Side-chain chemistry of a nanobody against a T9SS type A sorting domain

A site that mixes acidic and hydrophobic side chains with exposed backbone poses a chemical problem: a binder has to cover the nonpolar surface while compensating the polar groups for the water they lose. Here that site spans strands and loops of a T9SS type A sorting domain-containing protein from an Ignavibacteria bacterium, and the binder is a 116-residue nanobody. All structures, and all verdicts on binding, are computed rather than measured.

Target sequence: MTSGIYSYRLKQIDINGNFQYFNFNNDVSIGIPSKFEVYQNYPNPFNPSTKISFDLPIDGNVNVTVFDLSGKEIVKLINDVKTAGYYTIDFNASNLSSGIYFYRIIAGNFTATKKMTLIK

Starting nanobody: EVQLVESGGGLVQAGGSLRLSCAASGSISSFLSMGWYRQAPGKQRVVVASISSDGNTAYSNSVKGRFTISRDNAKNTVYLQMNSLKPEDTAVYYCWLRLNRILTYWGQGTQVTVSS

A model of the two together, with the target as the first chain:
């Protein structure tokens, strides 16, 4: 009796790699999300690092890309298959200028874009 | 309870093929998905392939065109046909079964070693 033990103990929350250990109500996620959601990066504004989080309800290919204000692609943070789960990506912008950037997440038919502010 | 048993791993030369099987037993009336991930020494686990209960498949970019996931619904068994194997495919391959939105089960893994 090992995995999947939400009713018995915290489940080994899947091989998707998302685990968050905080006190009660700290983002301990069990199972998979019911809907696609992209969260505002935190911290925001940031210097030079921030975390980008999203919920993936269905297995599939995921693209997470950062753009500058002109729409130029800066970096692809994710471009591969992911299983359903909760995701947090570290983004380090040490080599970028202060300013406004965007991150866009594409997963199947779902697309969302958020703005983030780098203040060095 | 659900139990997962992987088989079919082993040593193979580059360019060769292996077929992994994962048999699920226990209390399974339905499920959301099954699939495979792998872990090379010193690396994080990564998804290889998944198949939904509706038959939709997804593959990592590193295996597309070489690996095929399939399943036998009557036996609750998922397969991974691995063709054109490369040394970078060397890893322990783990099967999973996602029973519902809360419960996911994992097997103990099967070693695949691809020699050059």
């Amino acid at each position: 009796m090992t995995s999947g033990i939400y009713s018995y103990r915290l489940k080994q929350i899947d091989i998707n790699g998302n685990f968050q250990y905080f006190n009660f109500n700290n983002d301990v996620s069990i199972g998979i999300p019911s809907k696609f959601e992209v969260y505002q990066n935190y911290p925001n504004p940031f210097n030079p690092s921030t975390k980008i989080s999203f919920d993936l309800p269905i297995d599939g290919n995921v693209n997470v890309t950062v753009f500058d204000l002109s729409g130029k692609e800066i970096v692809k943070l994710i471009n591969d298959v992911k299983t359903a789960g909760y995701y947090t990506i570290d983004f380090n912008a040490s080599n970028l200028s202060s300013g406004i950037y965007f991150y866009r997440i594409i997963a199947g038919n779902f697309t969302a874009t958020k703005k983030m502010t780098l203040i060095k | 309870e659900v139990q997962l048993v992987e088989s079919g791993g082993g040593l193979v030369q580059a360019g060769g093929s292996l077929r992994l099987s994962c048999a699920a037993s226990g209390s399974i009336s339905s499920f959301l998905s099954m699939g495979w991930y792998r872990q090379a020494p010193g690396k994080q686990r990564v998804v290889v392939a998944s198949i939904s209960s509706d038959g939709n498949t997804a593959y990592s970019n590193s295996v597309k065109g070489r690996f095929t996931i399939s399943r036998d619904n009557a036996k609750n068994t998922v397969y991974l046909q691995m063709n054109s194997l490369k040394p970078e495919d060397t890893a322990v391959y783990y099967c999973w079964l996602r029973l519902n939105r809360i419960l996911t089960y994992w097997g103990q893994g099967t070693q695949v070693t691809v020699s050059s």

Residues are numbered sequentially along each chain, not by an antibody scheme, and every mutation is in the binder. At the start, the binder's CDR2 meets target Asp59 and Gly60, its framework meets target Asn79 to Val81 and Thr83, and its CDR3 reaches both target Thr83 and the loop from Ile32 to Ser34.

The first design, Ala58→Gly, removes the methyl group of a CDR2 residue resting on target Gly60. Predicted affinity stands level with that of the starting design, which is kept. Gly58 only grazes target Asn61 and Val81, and the binder shifts, losing some packing while its Arg98 gains a salt bridge to target Asp59. These changes may cancel.

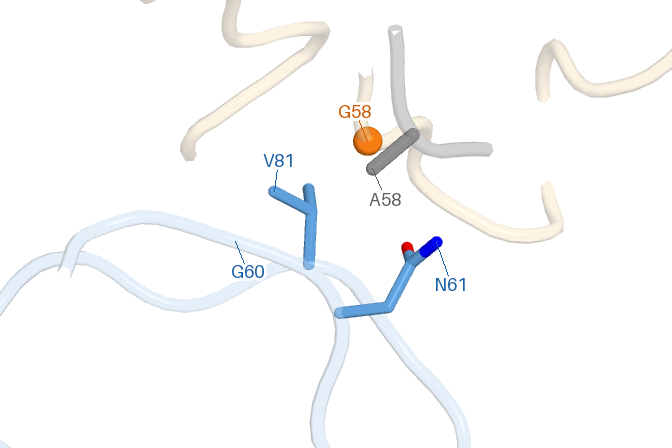
Ala58→Gly near target Gly60, Asn61 and Val81, with the old side chain gray, the new one orange and target residues blue. Dashes in these pictures mark polar contacts in a single prediction; the text goes by what most predictions agree on, which may be fewer bonds.

Leu103→Phe puts a ring at a CDR3 position with no steady target contact. The result is a predicted hit comparable to the starting design, and it is not carried forward. Phe103 lies against target Gln20 in a shifted pose, but covering this polar side chain probably earns little.

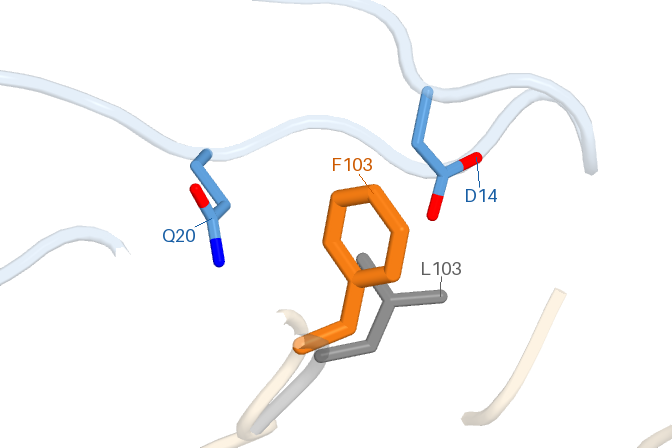
Leu103→Phe near target Asp14 and Gln20, with the old binder overlaid on the new pose.

Thr104→Ser/Tyr105→Leu trims two CDR3 residues, neither in lasting contact with the target. The variant shows reduced binding in the prediction. No reliable pose emerges, so contacts do not explain the loss.

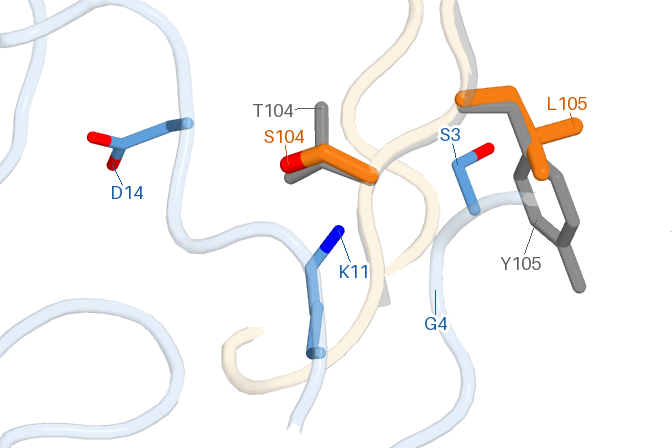
Thr104→Ser/Tyr105→Leu overlaid on the earlier pose, near target Ser3, Gly4, Lys11 and Asp14.

Arg101→Lys/Tyr105→Ile changes the same tyrosine along with an arginine that hydrogen-bonds to the backbone of target Ile32 and Pro33 and lies against Ile32 and Ser34. This variant is predicted to bind less tightly than the starting design. Its placement is uncertain. Lysine keeps the charge, so the cost may lie in losing arginine's guanidinium group, the tyrosine ring, or both.

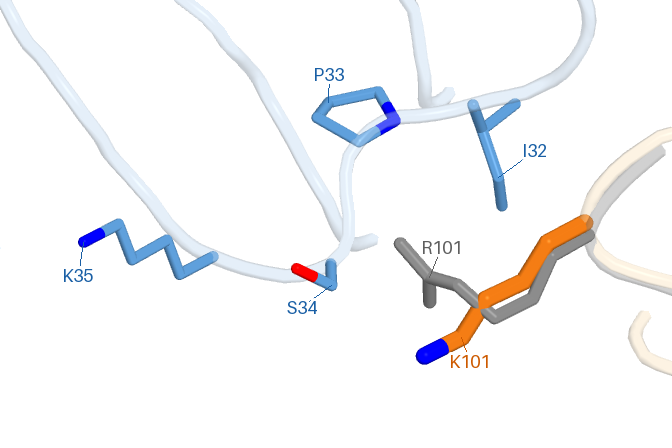
Arg101→Lys overlaid on the earlier pose, beside target Ile32, Pro33, Ser34 and Lys35.

Arg98→Ile places a branched hydrocarbon where the CDR3 arginine leans on target Ile32. The variant is expected to bind far less avidly than the starting design. It has no dependable pose. Hydrophobic contact alone seems insufficient here, and arginine's reach or charge probably matters.

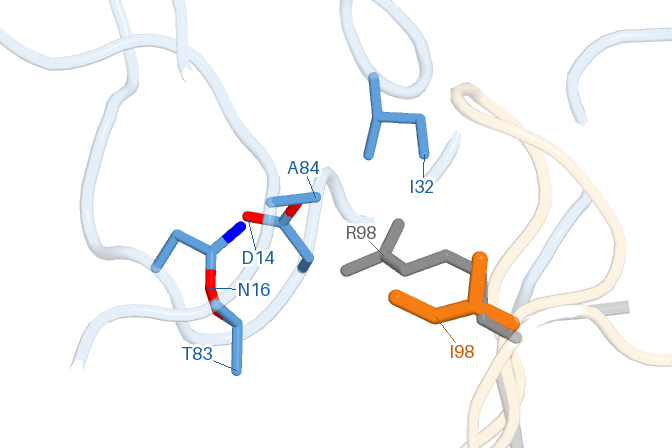
Arg98→Ile overlaid on the earlier pose, near target Ile32, Thr83 and Ala84.

Ser50→Leu/Tyr59→Val alters CDR2, where the serine touches and hydrogen-bonds to target Asp59 and the tyrosine skims target Asn61, Asp80 and Val81. If tested, this design is predicted to come out far ahead of the start, and it becomes the best design so far. Leu50 spans target Asp59, Val81 and Thr83, while Val59 stays peripheral. In the shifted pose, binder Ser33 and Trp96 settle against target Asp59, and binder Ala58 against target Val81. Better nonpolar packing plausibly outweighs the lost hydrogen bond, though the two mutations are not separated.

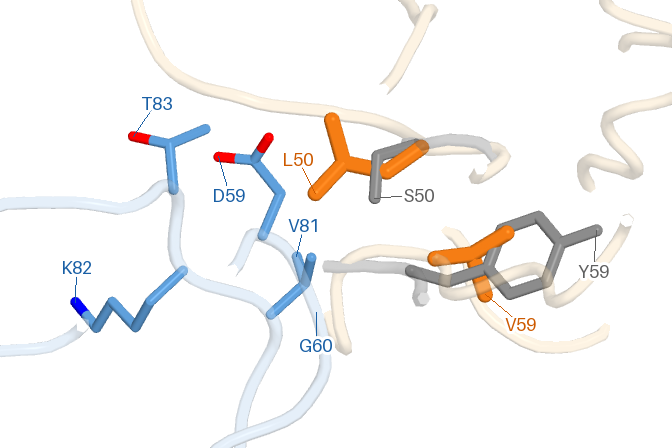
Ser50→Leu/Tyr59→Val near target Asp59, Val81 and Thr83, with the old binder overlaid on the new pose.

On this new background, Ser33→Thr/Trp96→Tyr changes a CDR1 serine hydrogen-bonded to target Asp59 and a CDR3 tryptophan covering target Asp59 and Thr83. Computed affinity stands far below that of the best design so far. Both new residues hydrogen-bond to target Asp59, but the pose moves and Tyr96 lacks the packing against Thr83. An added hydrogen bond may be poor compensation for the broad indole ring.

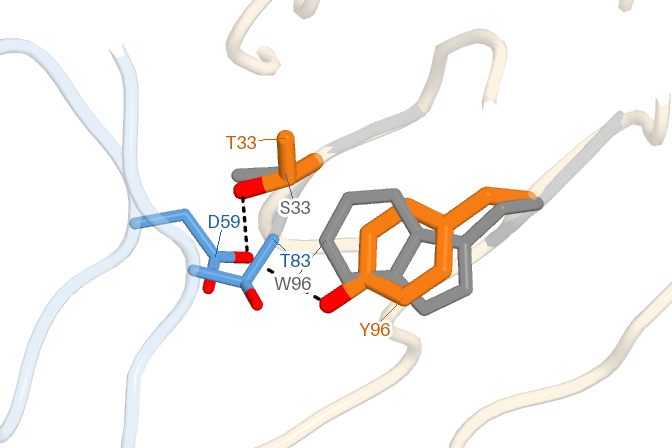
Ser33→Thr/Trp96→Tyr at target Asp59 and Thr83, with the old binder overlaid on the new pose.

Val59→Tyr/Ile102→Asp restores the CDR2 tyrosine and adds an acid to CDR3. The valine only brushes target Asp80 and Val81, and the isoleucine target Gln20 and Gly31. The modelled hit is comparable to the best design so far, which stays unchanged. In an adjusted pose, Asp102 forms a backbone-to-backbone hydrogen bond with target Ser29, and Tyr59 remains marginal. This suggests that Leu50 supplies most of the earlier gain, although Asp102 could mask a cost.

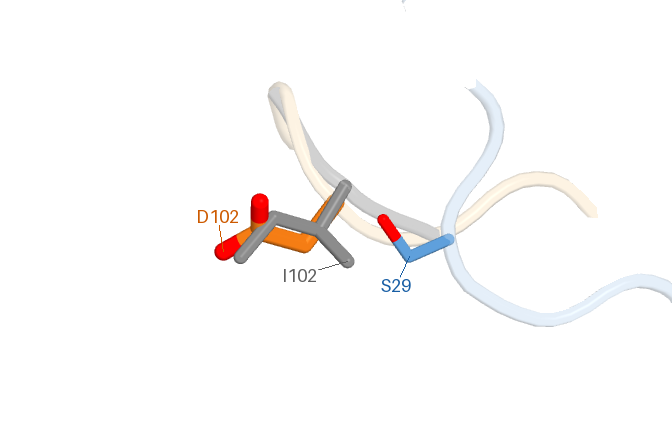
Ile102→Asp beside target Ser29, with the old binder overlaid on the new pose.

Ala58→Thr/Arg101→Trp replaces the alanine against target Val81 and the arginine running along target Ile32 and Ser34. The variant shows reduced binding in the calculation. Thr58 still meets target Val81, but the binder shifts and Trp101 keeps only the packing against target Ile32. Losing the hydrogen bonds to that loop's backbone is a likely cause.

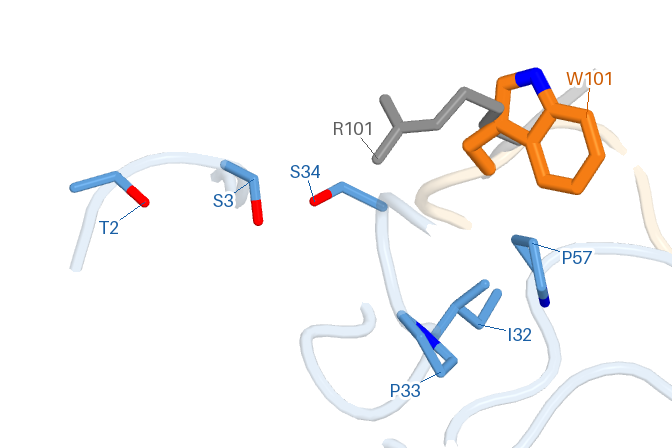
Arg101→Trp with target Ile32, Pro33, Ser34 and Pro57.

Trp96→Lys exchanges the ring over target Asp59 and Thr83 for a flexible cation. This variant is modelled as binding less tightly than the best design so far. Lys96 hardly reaches either residue, and binder Val47 and Leu50 also lose their packing against target Thr83. The position appears to need a broad surface more than a charge complementary to the nearby acid.

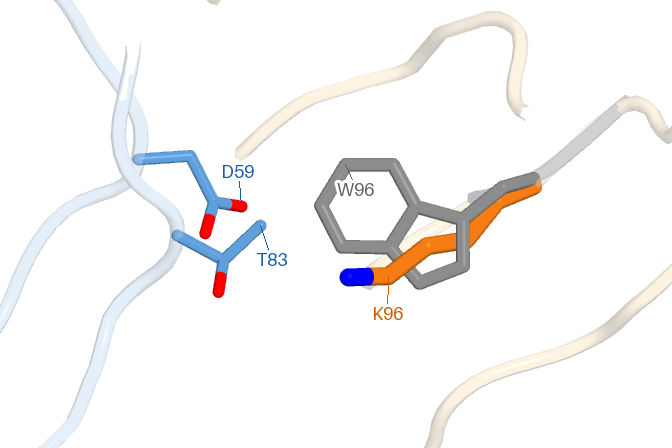
Trp96→Lys at target Asp59 and Thr83, with the old binder overlaid on the new pose.

Leu103→Tyr enlarges a residue that now just reaches target Gln20. The variant is expected to bind about as well as the best design so far, and leucine is retained. Tyr103 rests on target Gln20 as the pose shifts. As with phenylalanine, that contact seems to add little.

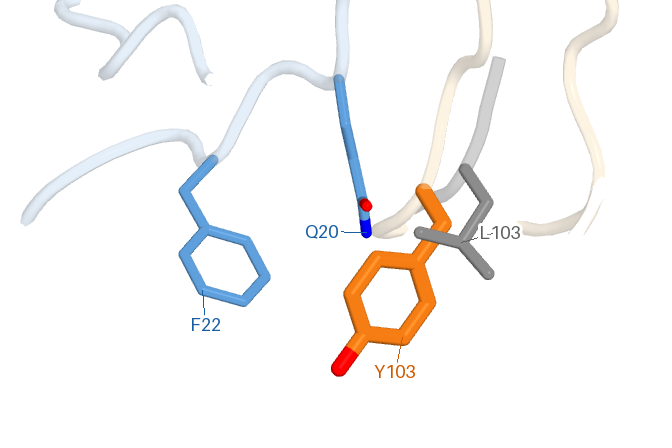
Leu103→Tyr beside target Gln20 and Phe22.

Arg98→Ala/Tyr105→His removes an arginine that now forms a salt bridge with target Asp59 and touches Ile32, together with a tyrosine lying against target Asn18. If tested, it is predicted to fall far behind the best design so far. The binder cannot be placed with confidence. Loss of the salt bridge is a reasonable explanation, though His105 may contribute.

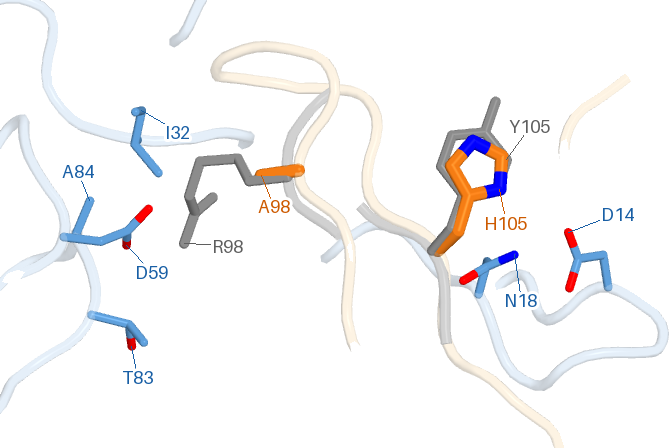
Arg98→Ala/Tyr105→His overlaid on the earlier pose, near target Asn18, Ile32 and Asp59.

Trp96→Asn/Arg101→Phe changes both the ring covering target Asp59 and Thr83 and the arginine hydrogen-bonded to target Ile32. Predicted affinity stands far below that of the best design so far. There is no trustworthy pose to inspect, but the pair may weaken two separate parts of the interface at once.

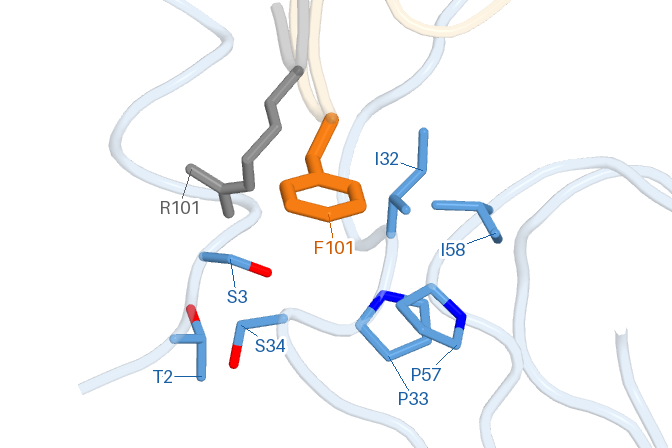
Arg101→Phe with target Ile32, Pro33, Ser34, Pro57 and Ile58.

Thr104→Glu introduces a negative charge where threonine only skims target Asn18 and Phe19. This binder is a stronger predicted hit and becomes the best design so far, carrying Glu104 forward with Leu50 and Val59. Glu104 has no steady target contact, so the contacts do not explain the gain. An effect on CDR3 conformation or long-range electrostatics is possible.

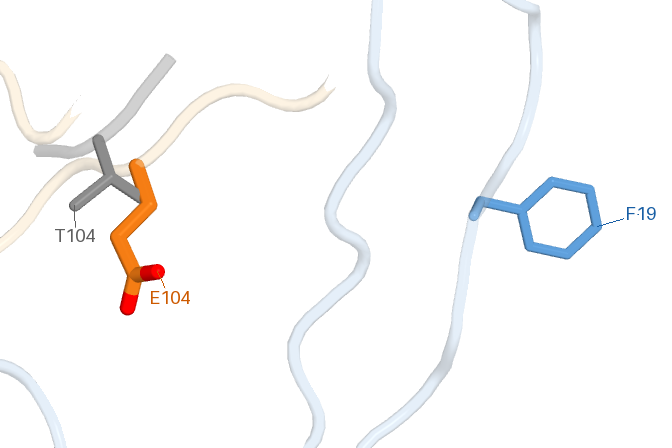
Thr104→Glu near target Phe19.

Leu50→Tyr/Val59→Met replaces the leucine spanning target Asp59, Val81 and Thr83 and the valine grazing target Asp80 and Val81. The variant shows greatly reduced binding in the model. Tyr50 hydrogen-bonds to the backbone of target Gly60 but leaves Val81, and Met59 stays peripheral. Binder Ala58 also leaves target Val81, while binder Ser33 and Arg98 lose packing against target Asp59. The ring probably pushes the binder out of its close fit.

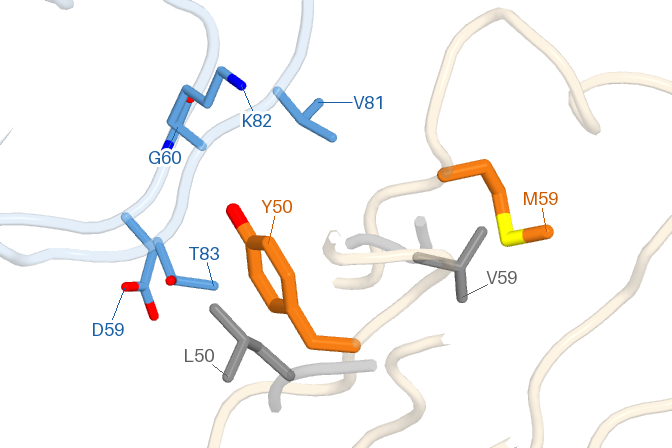
Leu50→Tyr/Val59→Met with target Asp59, Gly60, Val81 and Thr83.

Leu50→Phe changes only the leucine over target Asp59, Val81 and Thr83. This variant is predicted to bind less tightly than the best design so far. Phe50 also misses target Val81. Binder Arg98 gains a hydrogen bond to the backbone of target Ala84, but binder Ser33 and Arg101 lose contacts as the pose moves. Shape seems to matter here as well as hydrophobicity.

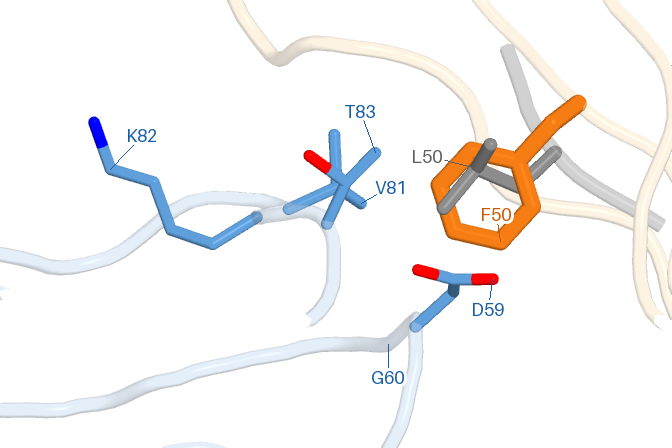
Leu50→Phe with target Asp59, Val81 and Thr83.

Leu50→Asp puts a short acid in place of the same contact with target Asp59, Val81 and Thr83. The variant is expected to bind far less avidly than the best design so far. No convincing pose is found. A carboxylate would likely repel target Asp59 while giving up the nonpolar packing.

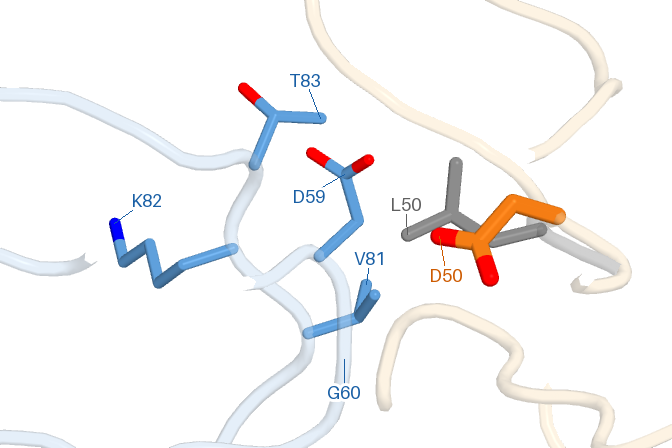
Leu50→Asp overlaid on the earlier pose, near target Asp59, Val81 and Thr83.

Arg98→Asn/Arg101→His shortens both arginines that touch target Ile32, the first also paired with target Asp59 and the second bonded to the backbone of target Ile32 and Pro33. If tested, the design is expected to come out far behind the best design so far. Its pose is unresolved. Loss of reach and positive charge is the probable cause, with each mutation's share unknown.

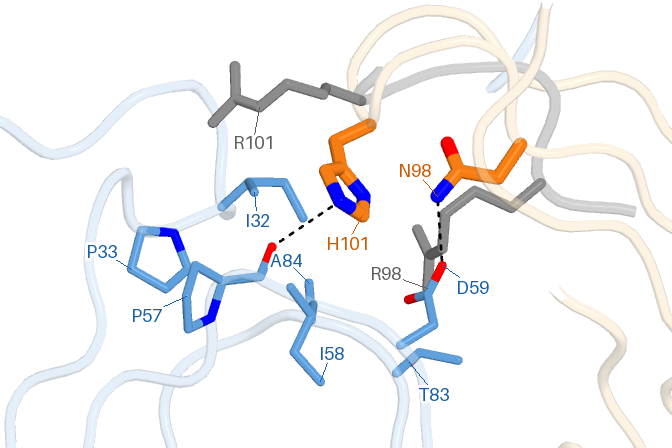
Arg98→Asn/Arg101→His with target Ile32, Pro33 and Asp59.

Arg98→Trp substitutes a large neutral ring for the arginine between target Ile32 and Asp59. Computed affinity stands far below that of the best design so far. Again no reliable placement emerges. Bulk apparently cannot replace a flexible, charged side chain, in keeping with the isoleucine, alanine and asparagine variants.

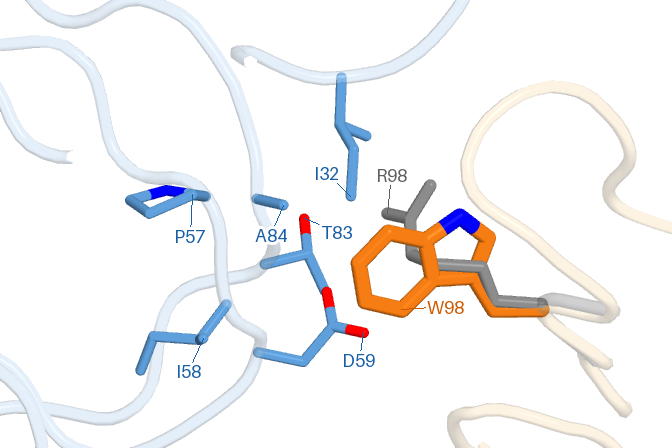
Arg98→Trp overlaid on the earlier pose, near target Ile32, Asp59, Thr83 and Ala84.

The best design overall is Ser50→Leu/Tyr59→Val/Thr104→Glu. It is predicted to bind far better than the start, and its interface is modelled with moderate confidence.

Final nanobody: EVQLVESGGGLVQAGGSLRLSCAASGSISSFLSMGWYRQAPGKQRVVVALISSDGNTAVSNSVKGRFTISRDNAKNTVYLQMNSLKPEDTAVYYCWLRLNRILEYWGQGTQVTVSS

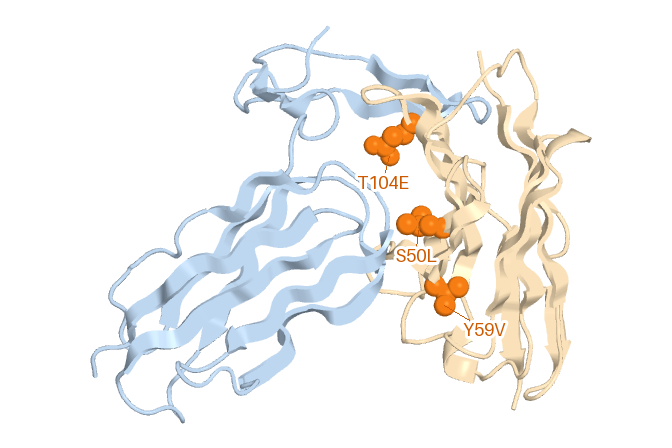
The whole final complex, with the target pale blue, the binder pale orange and side chains that differ from the start as orange spheres.

The predictions favor a binder that packs closely around target Asp59, Val81 and Thr83 while holding the loop from Ile32 to Ser34. At binder position 50 they favor a medium-sized aliphatic side chain, with leucine preferred to an aromatic ring or an acid. Position 96 is best served by the broad face of tryptophan, and position 98 by an arginine that touches target Ile32 and pairs with target Asp59. Arginine also appears preferred at binder position 101, along the target backbone, although it is never mutated alone.

Around this core, binder Ser33 hydrogen-bonds to target Asp59, and binder Ala58 rests on target Val81. The framework's Tyr37, Val47 and Asn61 add contacts between target Asn79 and Thr83, but their preferences are untested. Binder position 103 accepts aromatic rings, position 58 tolerates glycine in the starting background, and glutamate is favored at 104 for no evident contact reason. The predictions argue against replacing Arg98, shrinking Trp96, putting a ring or negative charge at position 50, or trading close packing for an extra hydrogen bond.